# Reading a nanobody interface on a PqqD family protein

The starting design is a 124-residue nanobody that sits against a PqqD family protein mainly through its CDR3 loop. Every structure here is computed, and every binding outcome is inferred from those structures, not measured.

Target: MNTSDTSENSILEKVFIKDPDIVTRKIAGELFIVPIKGKLADMQQIYTLDPVAEYIWQELGSGKNLSNIRNSIIEKFEVTEETADSDLREFISELLNAGLIRE

Starting nanobody: QVQLQESGGGLVQPGGSLRLSCAASGRSIGNFRMGWFRQAPGKGREFVASISSDGGSTDYTDSVKGRFTISRDNAKNTMYLQMNNLKPEDTATYYCAREGYLRRYGRRDNYDHWGQGTQVTVSS

In silico complex, binder last:
Amino acid sequence: MNTSDTSENSILEKVFIKDPDIVTRKIAGELFIVPIKGKLADMQQIYTLDPVAEYIWQELGSGKNLSNIRNSIIEKFEVTEETADSDLREFISELLNAGLIRE
Amino acid sequence: QVQLQESGGGLVQPGGSLRLSCAASGRSIGNFRMGWFRQAPGKGREFVASISSDGGSTDYTDSVKGRFTISRDNAKNTMYLQMNNLKPEDTATYYCAREGYLRRYGRRDNYDHWGQGTQVTVSS
């Protein structure tokens, strides 16, 4: 339910940037993310995103904090704020753990 | 967060059939690959089957090919496993699982949300 954890609330104000050492390519309707280590693709860490995750990925970047992205998800997919918040936080956590985004 | 609840397990004779259901709540599963796993007593959890978000692509472990059929009904937010010609080796707790948003290509271990499990026992 609700936690009064200040770090949970403060994450919505954060702006994340994508790792500059990745390339992306869309193949057959899926977005592929390929990390580059020392100018070489890391073939063991290729990731794919479904369309909802791809939308969030495209919204990440300069100028938008997570609160703004959450609002965009609500409008785009006509979901509740609770659903958009949960989806966004889950995806951001996955991206951070994979090293694909940073604060 | 998505919550997953399995049902349909039970005791069945060899050669019998069962249909497992995985009802999702709290979040639609319609954009996610879903899977079934099983765990026999004293053993690790093993992959059984998976199905793509639109149902068009399925994958099965070799020991269940031709006997098990995975399916989904996104309108009901539910996934199924039809298990035919059941064998004692199929005895296990069966878990449904949802793949995460970020998937490693070519991997079967991208699942991040799990149900509580339903017991299937195949006994003569």

Numbering is sequential along each chain, not by an antibody scheme. The binder's Y101 and L102 lie against target helices, R103 and Y105 make backbone hydrogen bonds along a target strand edge, and R27 and R98 pair with the target's D87 and E90. All mutations are in the binder, and each variant is built on the running best.

## CDR3 along the helices and strand edge

Q: How do Y101I and Y105H affect recognition of the target?

A: Predicted recognition suffers. Y101 packs against the target's A53, D87, E90 and F91, while Y105 covers the target's F32, I46 and T48. Both replacements are smaller and may cover less, but the variant has no reliable pose, and their effects cannot be separated.

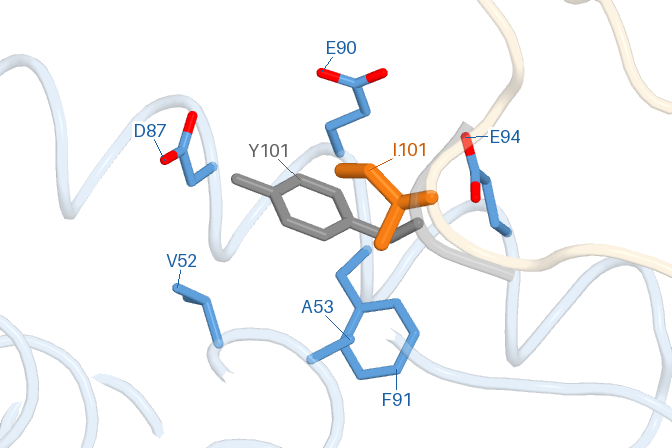
Y101I near the target's A53, D87, E90 and F91, with the old side chain gray, the new one orange and target residues blue. The close-ups each come from a single predicted structure, whose polar contacts are dashed; the description keeps to bonds found in a majority of the models.

Q: Does R103M bind better or worse than the running best?

A: Far worse, by prediction. R103 forms a salt bridge with the target's E30 and hydrogen-bonds to T48. Methionine keeps the length without the charge, which may suit this polar spot poorly, but no dependable pose emerges to check that.

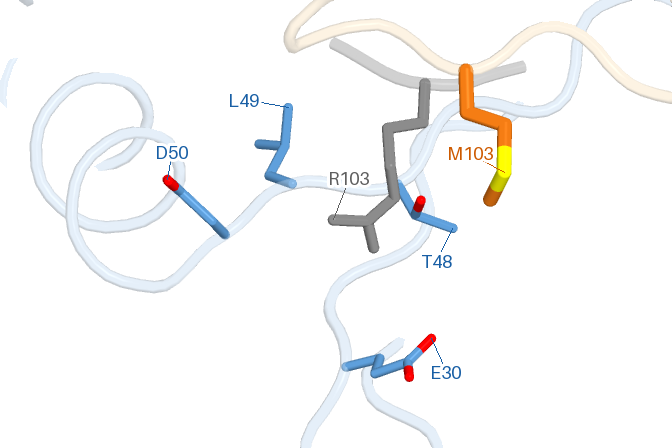
R103M near the target's E30, T48 and D50.

Q: How does Y101V compare with the running best?

A: It is expected to underperform badly, and the model cannot place it with confidence. Short, branched valine probably cannot span the helical surface that tyrosine covers, and it has no hydroxyl to offer the target's D87.

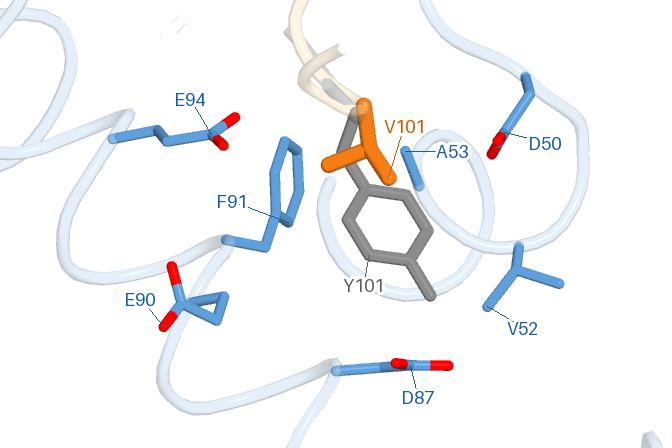
Y101V near the target's A53, D87, E90 and F91.

Q: Could Y101W weaken the interaction?

A: Unlikely; it is predicted to strengthen it. Tryptophan keeps tyrosine's packing partners, adds the target's V52 and E94, and hydrogen-bonds to E90 instead of D87. The broader ring plausibly covers more surface, although the binder's N31 leaves V52. Y101W is carried forward.

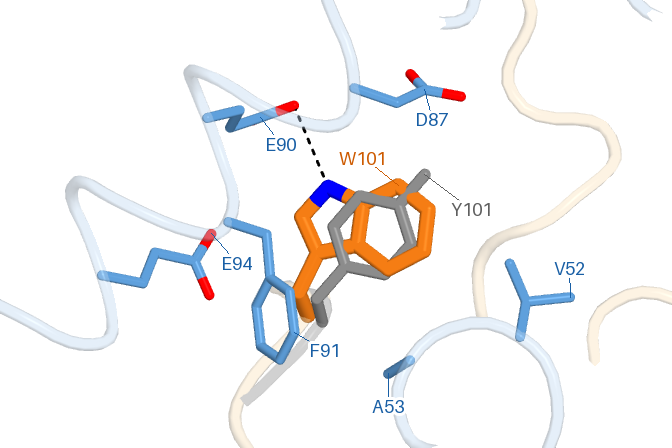
Y101W near the target's V52, F91, E90 and E94.

Q: What do R98Y and R103S do to recognition?

A: Modelled recognition suffers. Position 98 loses its salt bridge to the target's E90, and S103 keeps the backbone bond to T48 but loses the bridge to E30. Removing positive charges from beside an acidic surface may be the cost, though neither mutation is isolated.

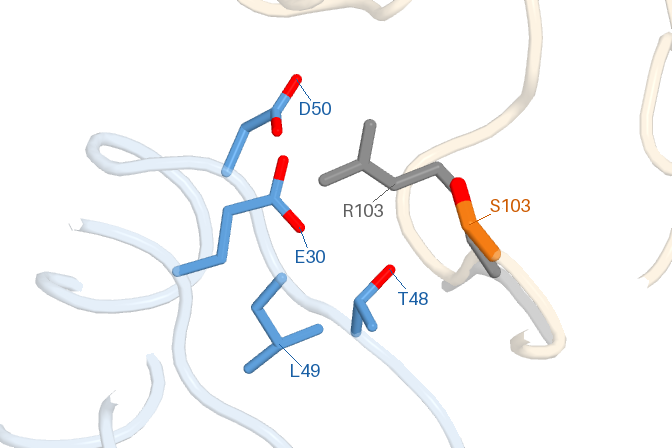
R103S near the target's E30, T48 and D50.

Q: Is the N31P and W101R variant a better or worse binder?

A: Far worse, with a large drop in predicted binding. P31 packs on the target's V52, and R101 forms salt bridges with D50 and D87, but tryptophan's contacts with E90 and E94 disappear, as does the R103 bridge to E30. Lost coverage or a proline-stiffened CDR1 could be responsible.

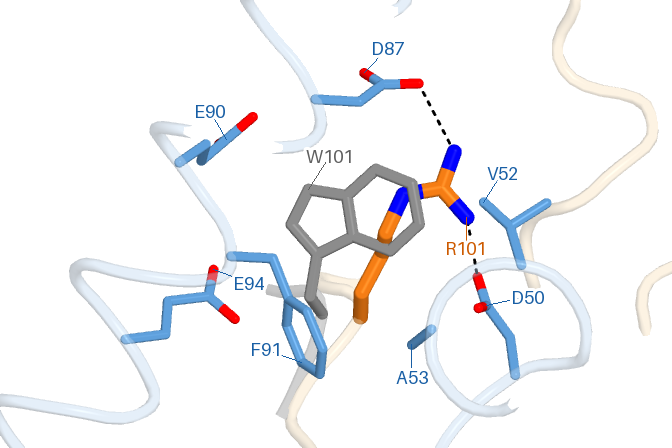
W101R near the target's D50, V52, D87 and F91.

Q: How does L102F measure up?

A: It is predicted to underperform. Leucine nestles among the target's Y47, E94, L95 and L100, with a backbone hydrogen bond to E94. Phenylalanine also reaches L49, F91 and A98 but loses that bond, suggesting that the extra bulk displaces the loop.

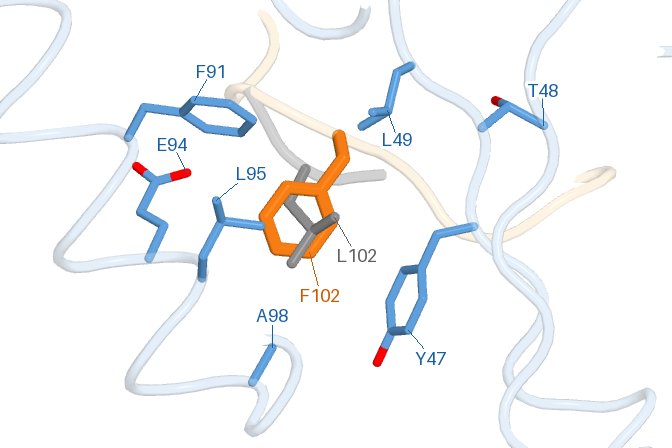
L102F near the target's Y47, L49, F91 and L95.

Q: Could F32P with L102G weaken the interaction?

A: Yes, the predicted weakening is large, and no trustworthy pose remains. Glycine removes the side chain that fills the hydrophobic pocket. The binder's F32 only grazes the target's E90, but proline there could distort CDR1, so either mutation may contribute.

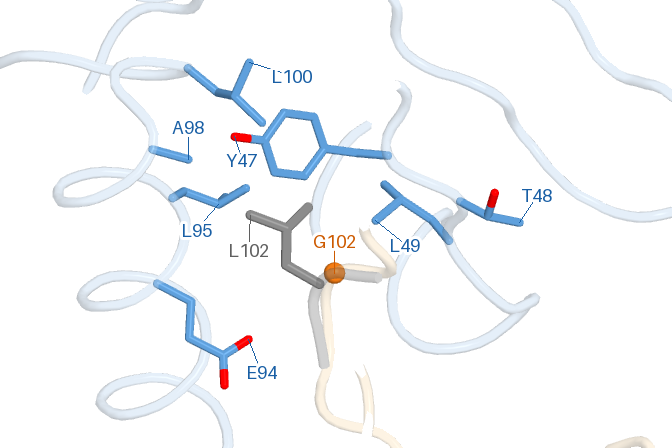
L102G near the target's Y47, L95 and L100.

## CDR1 and CDR3 around the acidic helix

Q: How do R98Q and D112E affect recognition?

A: Predicted recognition looks essentially the same. Q98 gives up the salt bridge to the target's E90, while E112 merely brushes E94, where D112 sat close to both glutamates. Lost attraction and eased repulsion may cancel.

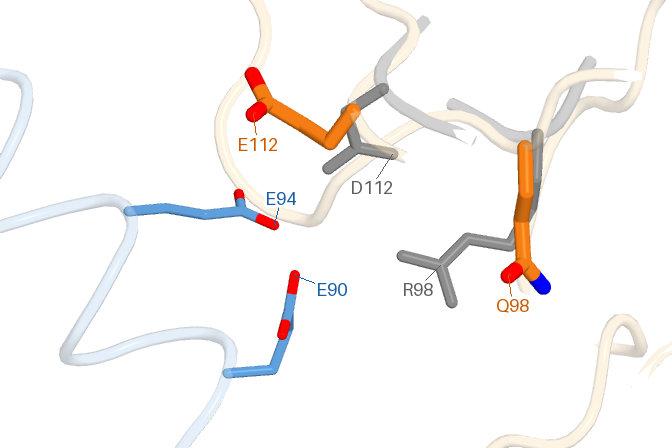
R98Q and D112E near the target's E90 and E94.

Q: Does S28T bind better or worse?

A: Neither; computed binding is about the same. In this pose, neither serine nor threonine holds a steady contact with the target, so the added methyl group presumably has little to act on.

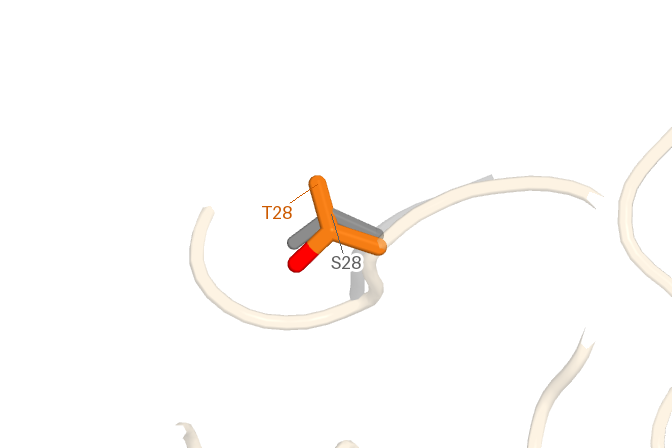
S28T, with the old binder laid onto the new pose and no target residue near enough to draw.

Q: How does W101K compare with the running best?

A: It is expected to match it. Lysine still packs on the target's V52, A53 and F91, keeps the backbone bond to E94 and adds a salt bridge to D50. An aromatic ring thus seems optional when a long chain supplies both packing and a charge partner.

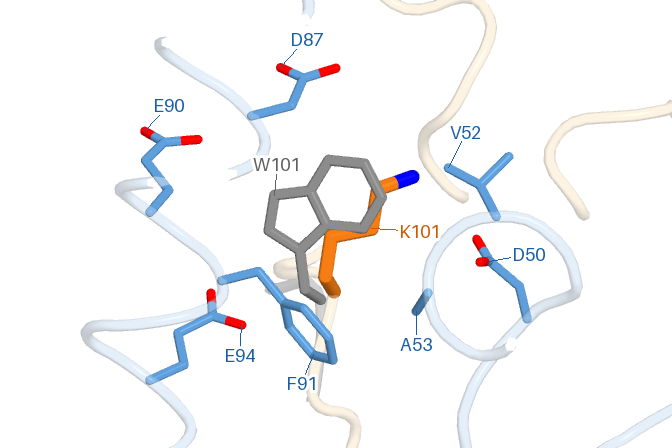
W101K near the target's D50, V52, A53 and F91.

Q: Could W101I with L102W weaken the interaction?

A: Yes, severely, according to the prediction, which finds no convincing pose. Isoleucine probably lacks the reach to span from the target's V52 to E94, and tryptophan may overfill leucine's pocket. Both ideas fit earlier variants, but this pair cannot separate them.

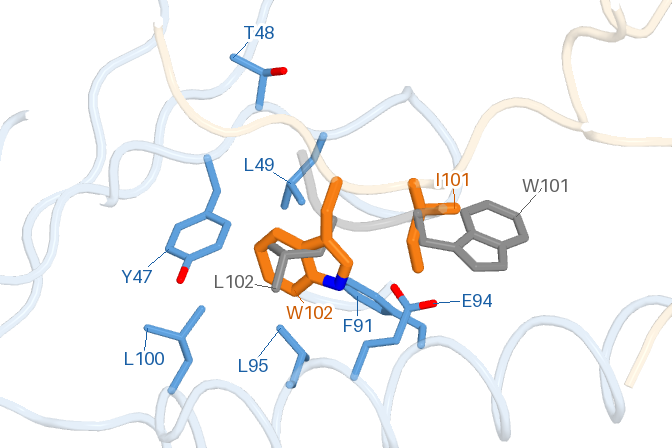
W101I and L102W near the target's Y47, F91, E94 and L95.

Q: What do R27P and L102F do to recognition?

A: Predicted recognition suffers. In the running best, R27 hydrogen-bonds to the target's S86 and forms a salt bridge with E90; proline only rests against them. F102 again lacks the backbone bond to E94, and R103 and Y105 lose contacts at T48. L102F is unfavorable alone, so proline's share is unclear.

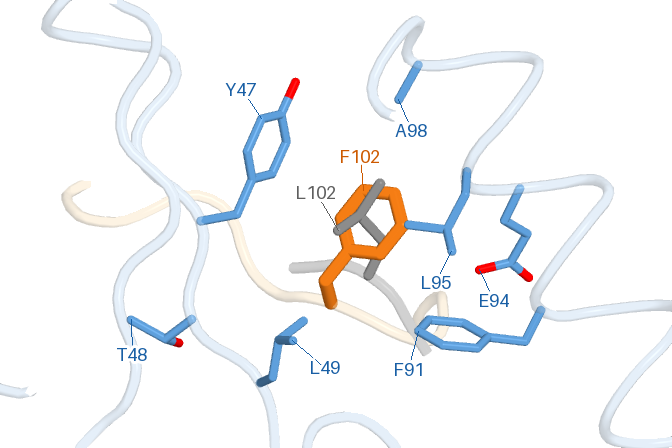
L102F near the target's Y47, F91, E94 and L95.

Q: Is the R27D and F32Y variant a better or worse binder?

A: Worse; modelled binding drops. The binder's Y32 gains a hydrogen bond to the target's D87, but D27 puts a negative charge beside that same aspartate, and W101 loses its hold on E90 and E94. Repulsion is a plausible, unisolated cause.

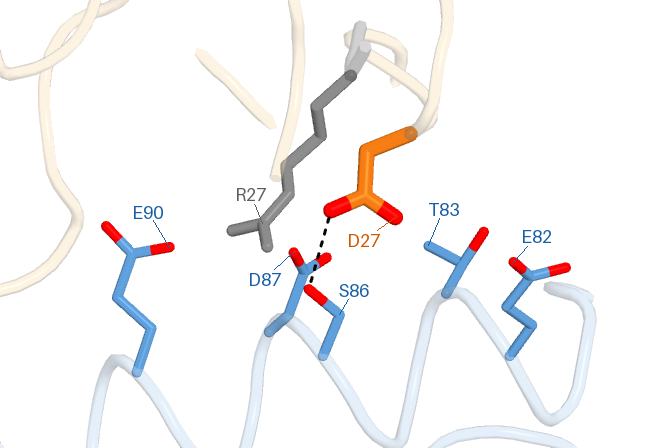
R27D near the target's S86, D87 and E90.

## CDR2 and the edges of the interface

Q: How does S53G with G55D compare with the running best?

A: It is predicted to outperform it by a wide margin. Neither CDR2 position contacts the target steadily, before or after. Elsewhere, the binder's S28 gains a hydrogen bond to the target's D87 and I29 packs on V52 and F77, while R27 and R103 lose their bridges to E90 and E30. A reshaped CDR2 may let CDR1 settle differently, though the contacts do not show how. Both mutations are carried forward.

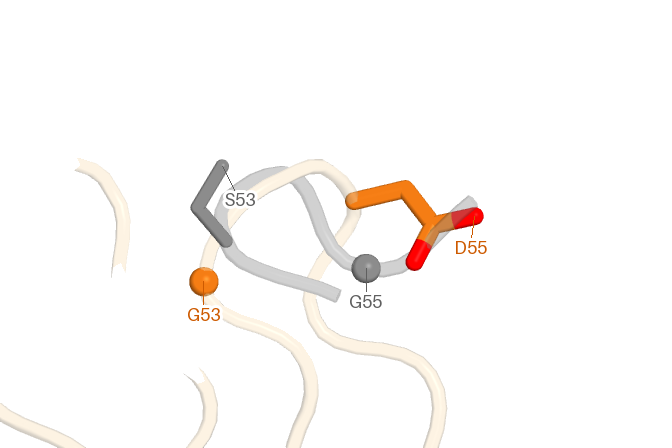
S53G and G55D, with no target residue near enough to draw.

Q: Could S28T with R108E weaken the interaction?

A: Unlikely; the computed interaction strengthens. T28 keeps serine's hydrogen bond to the target's D87, and position 108 has no lasting contact as either residue. The contacts leave the gain unexplained, and neither mutation is tested alone on this background. Both are kept.

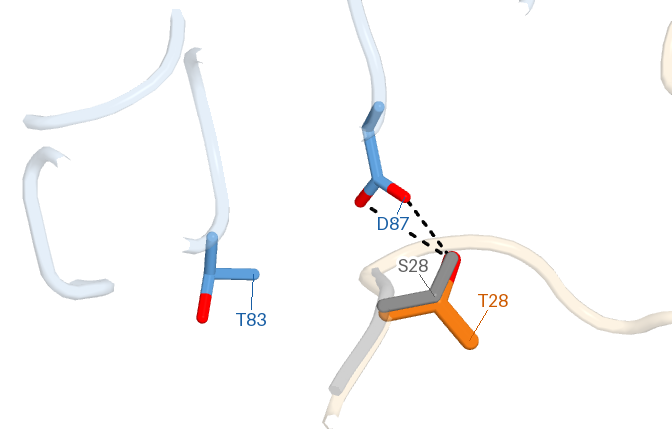
S28T near the target's T83 and D87.

## The whole interface

The overall best carries S28T, S53G, G55D, Y101W and R108E. Its interface is confidently modelled, and it is predicted to bind far better than the start.

Final nanobody: QVQLQESGGGLVQPGGSLRLSCAASGRTIGNFRMGWFRQAPGKGREFVASISGDDGSTDYTDSVKGRFTISRDNAKNTMYLQMNNLKPEDTATYYCAREGWLRRYGREDNYDHWGQGTQVTVSS

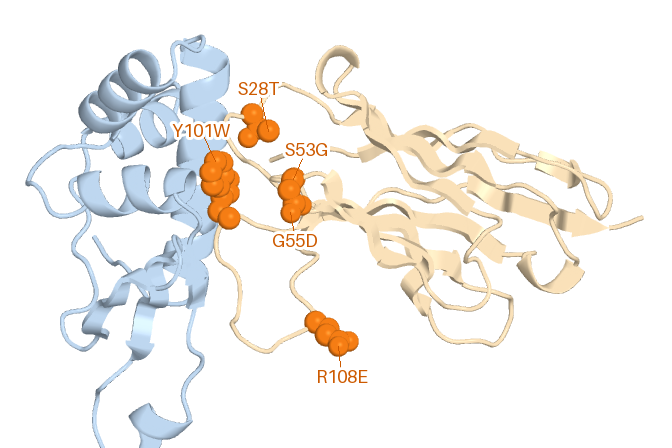
The final complex, with the target pale blue, the binder pale orange and side chains that differ from the start as orange spheres.

## What this target wants

The predictions favor a long or broad side chain at binder position 101, covering the target's V52, A53 and F91. Tryptophan and lysine both serve, while short, branched residues fare poorly. At 102 they favor leucine, which fits among the target's Y47, L95 and L100 while keeping the backbone bond to E94. Every variant with an aromatic or glycine there loses ground.

Along the strand edge, the favored design keeps R103 and Y105, with backbone bonds to the target's T48 and I46 and a salt bridge from R103 to D50. Methionine at 103 is strongly disfavored. R98 pairs with the target's E90, although it can be traded away alongside D112E.

In CDR1, the favored pose has a small hydroxyl side chain at 28 bonding to the target's D87, and hydrophobic I29 against V52 and F77. It comes with G53 and D55 in CDR2, which appear to act indirectly. Prolines in CDR1 and an acid at 27 are best treated with caution, since they appear only in paired variants predicted to bind less well.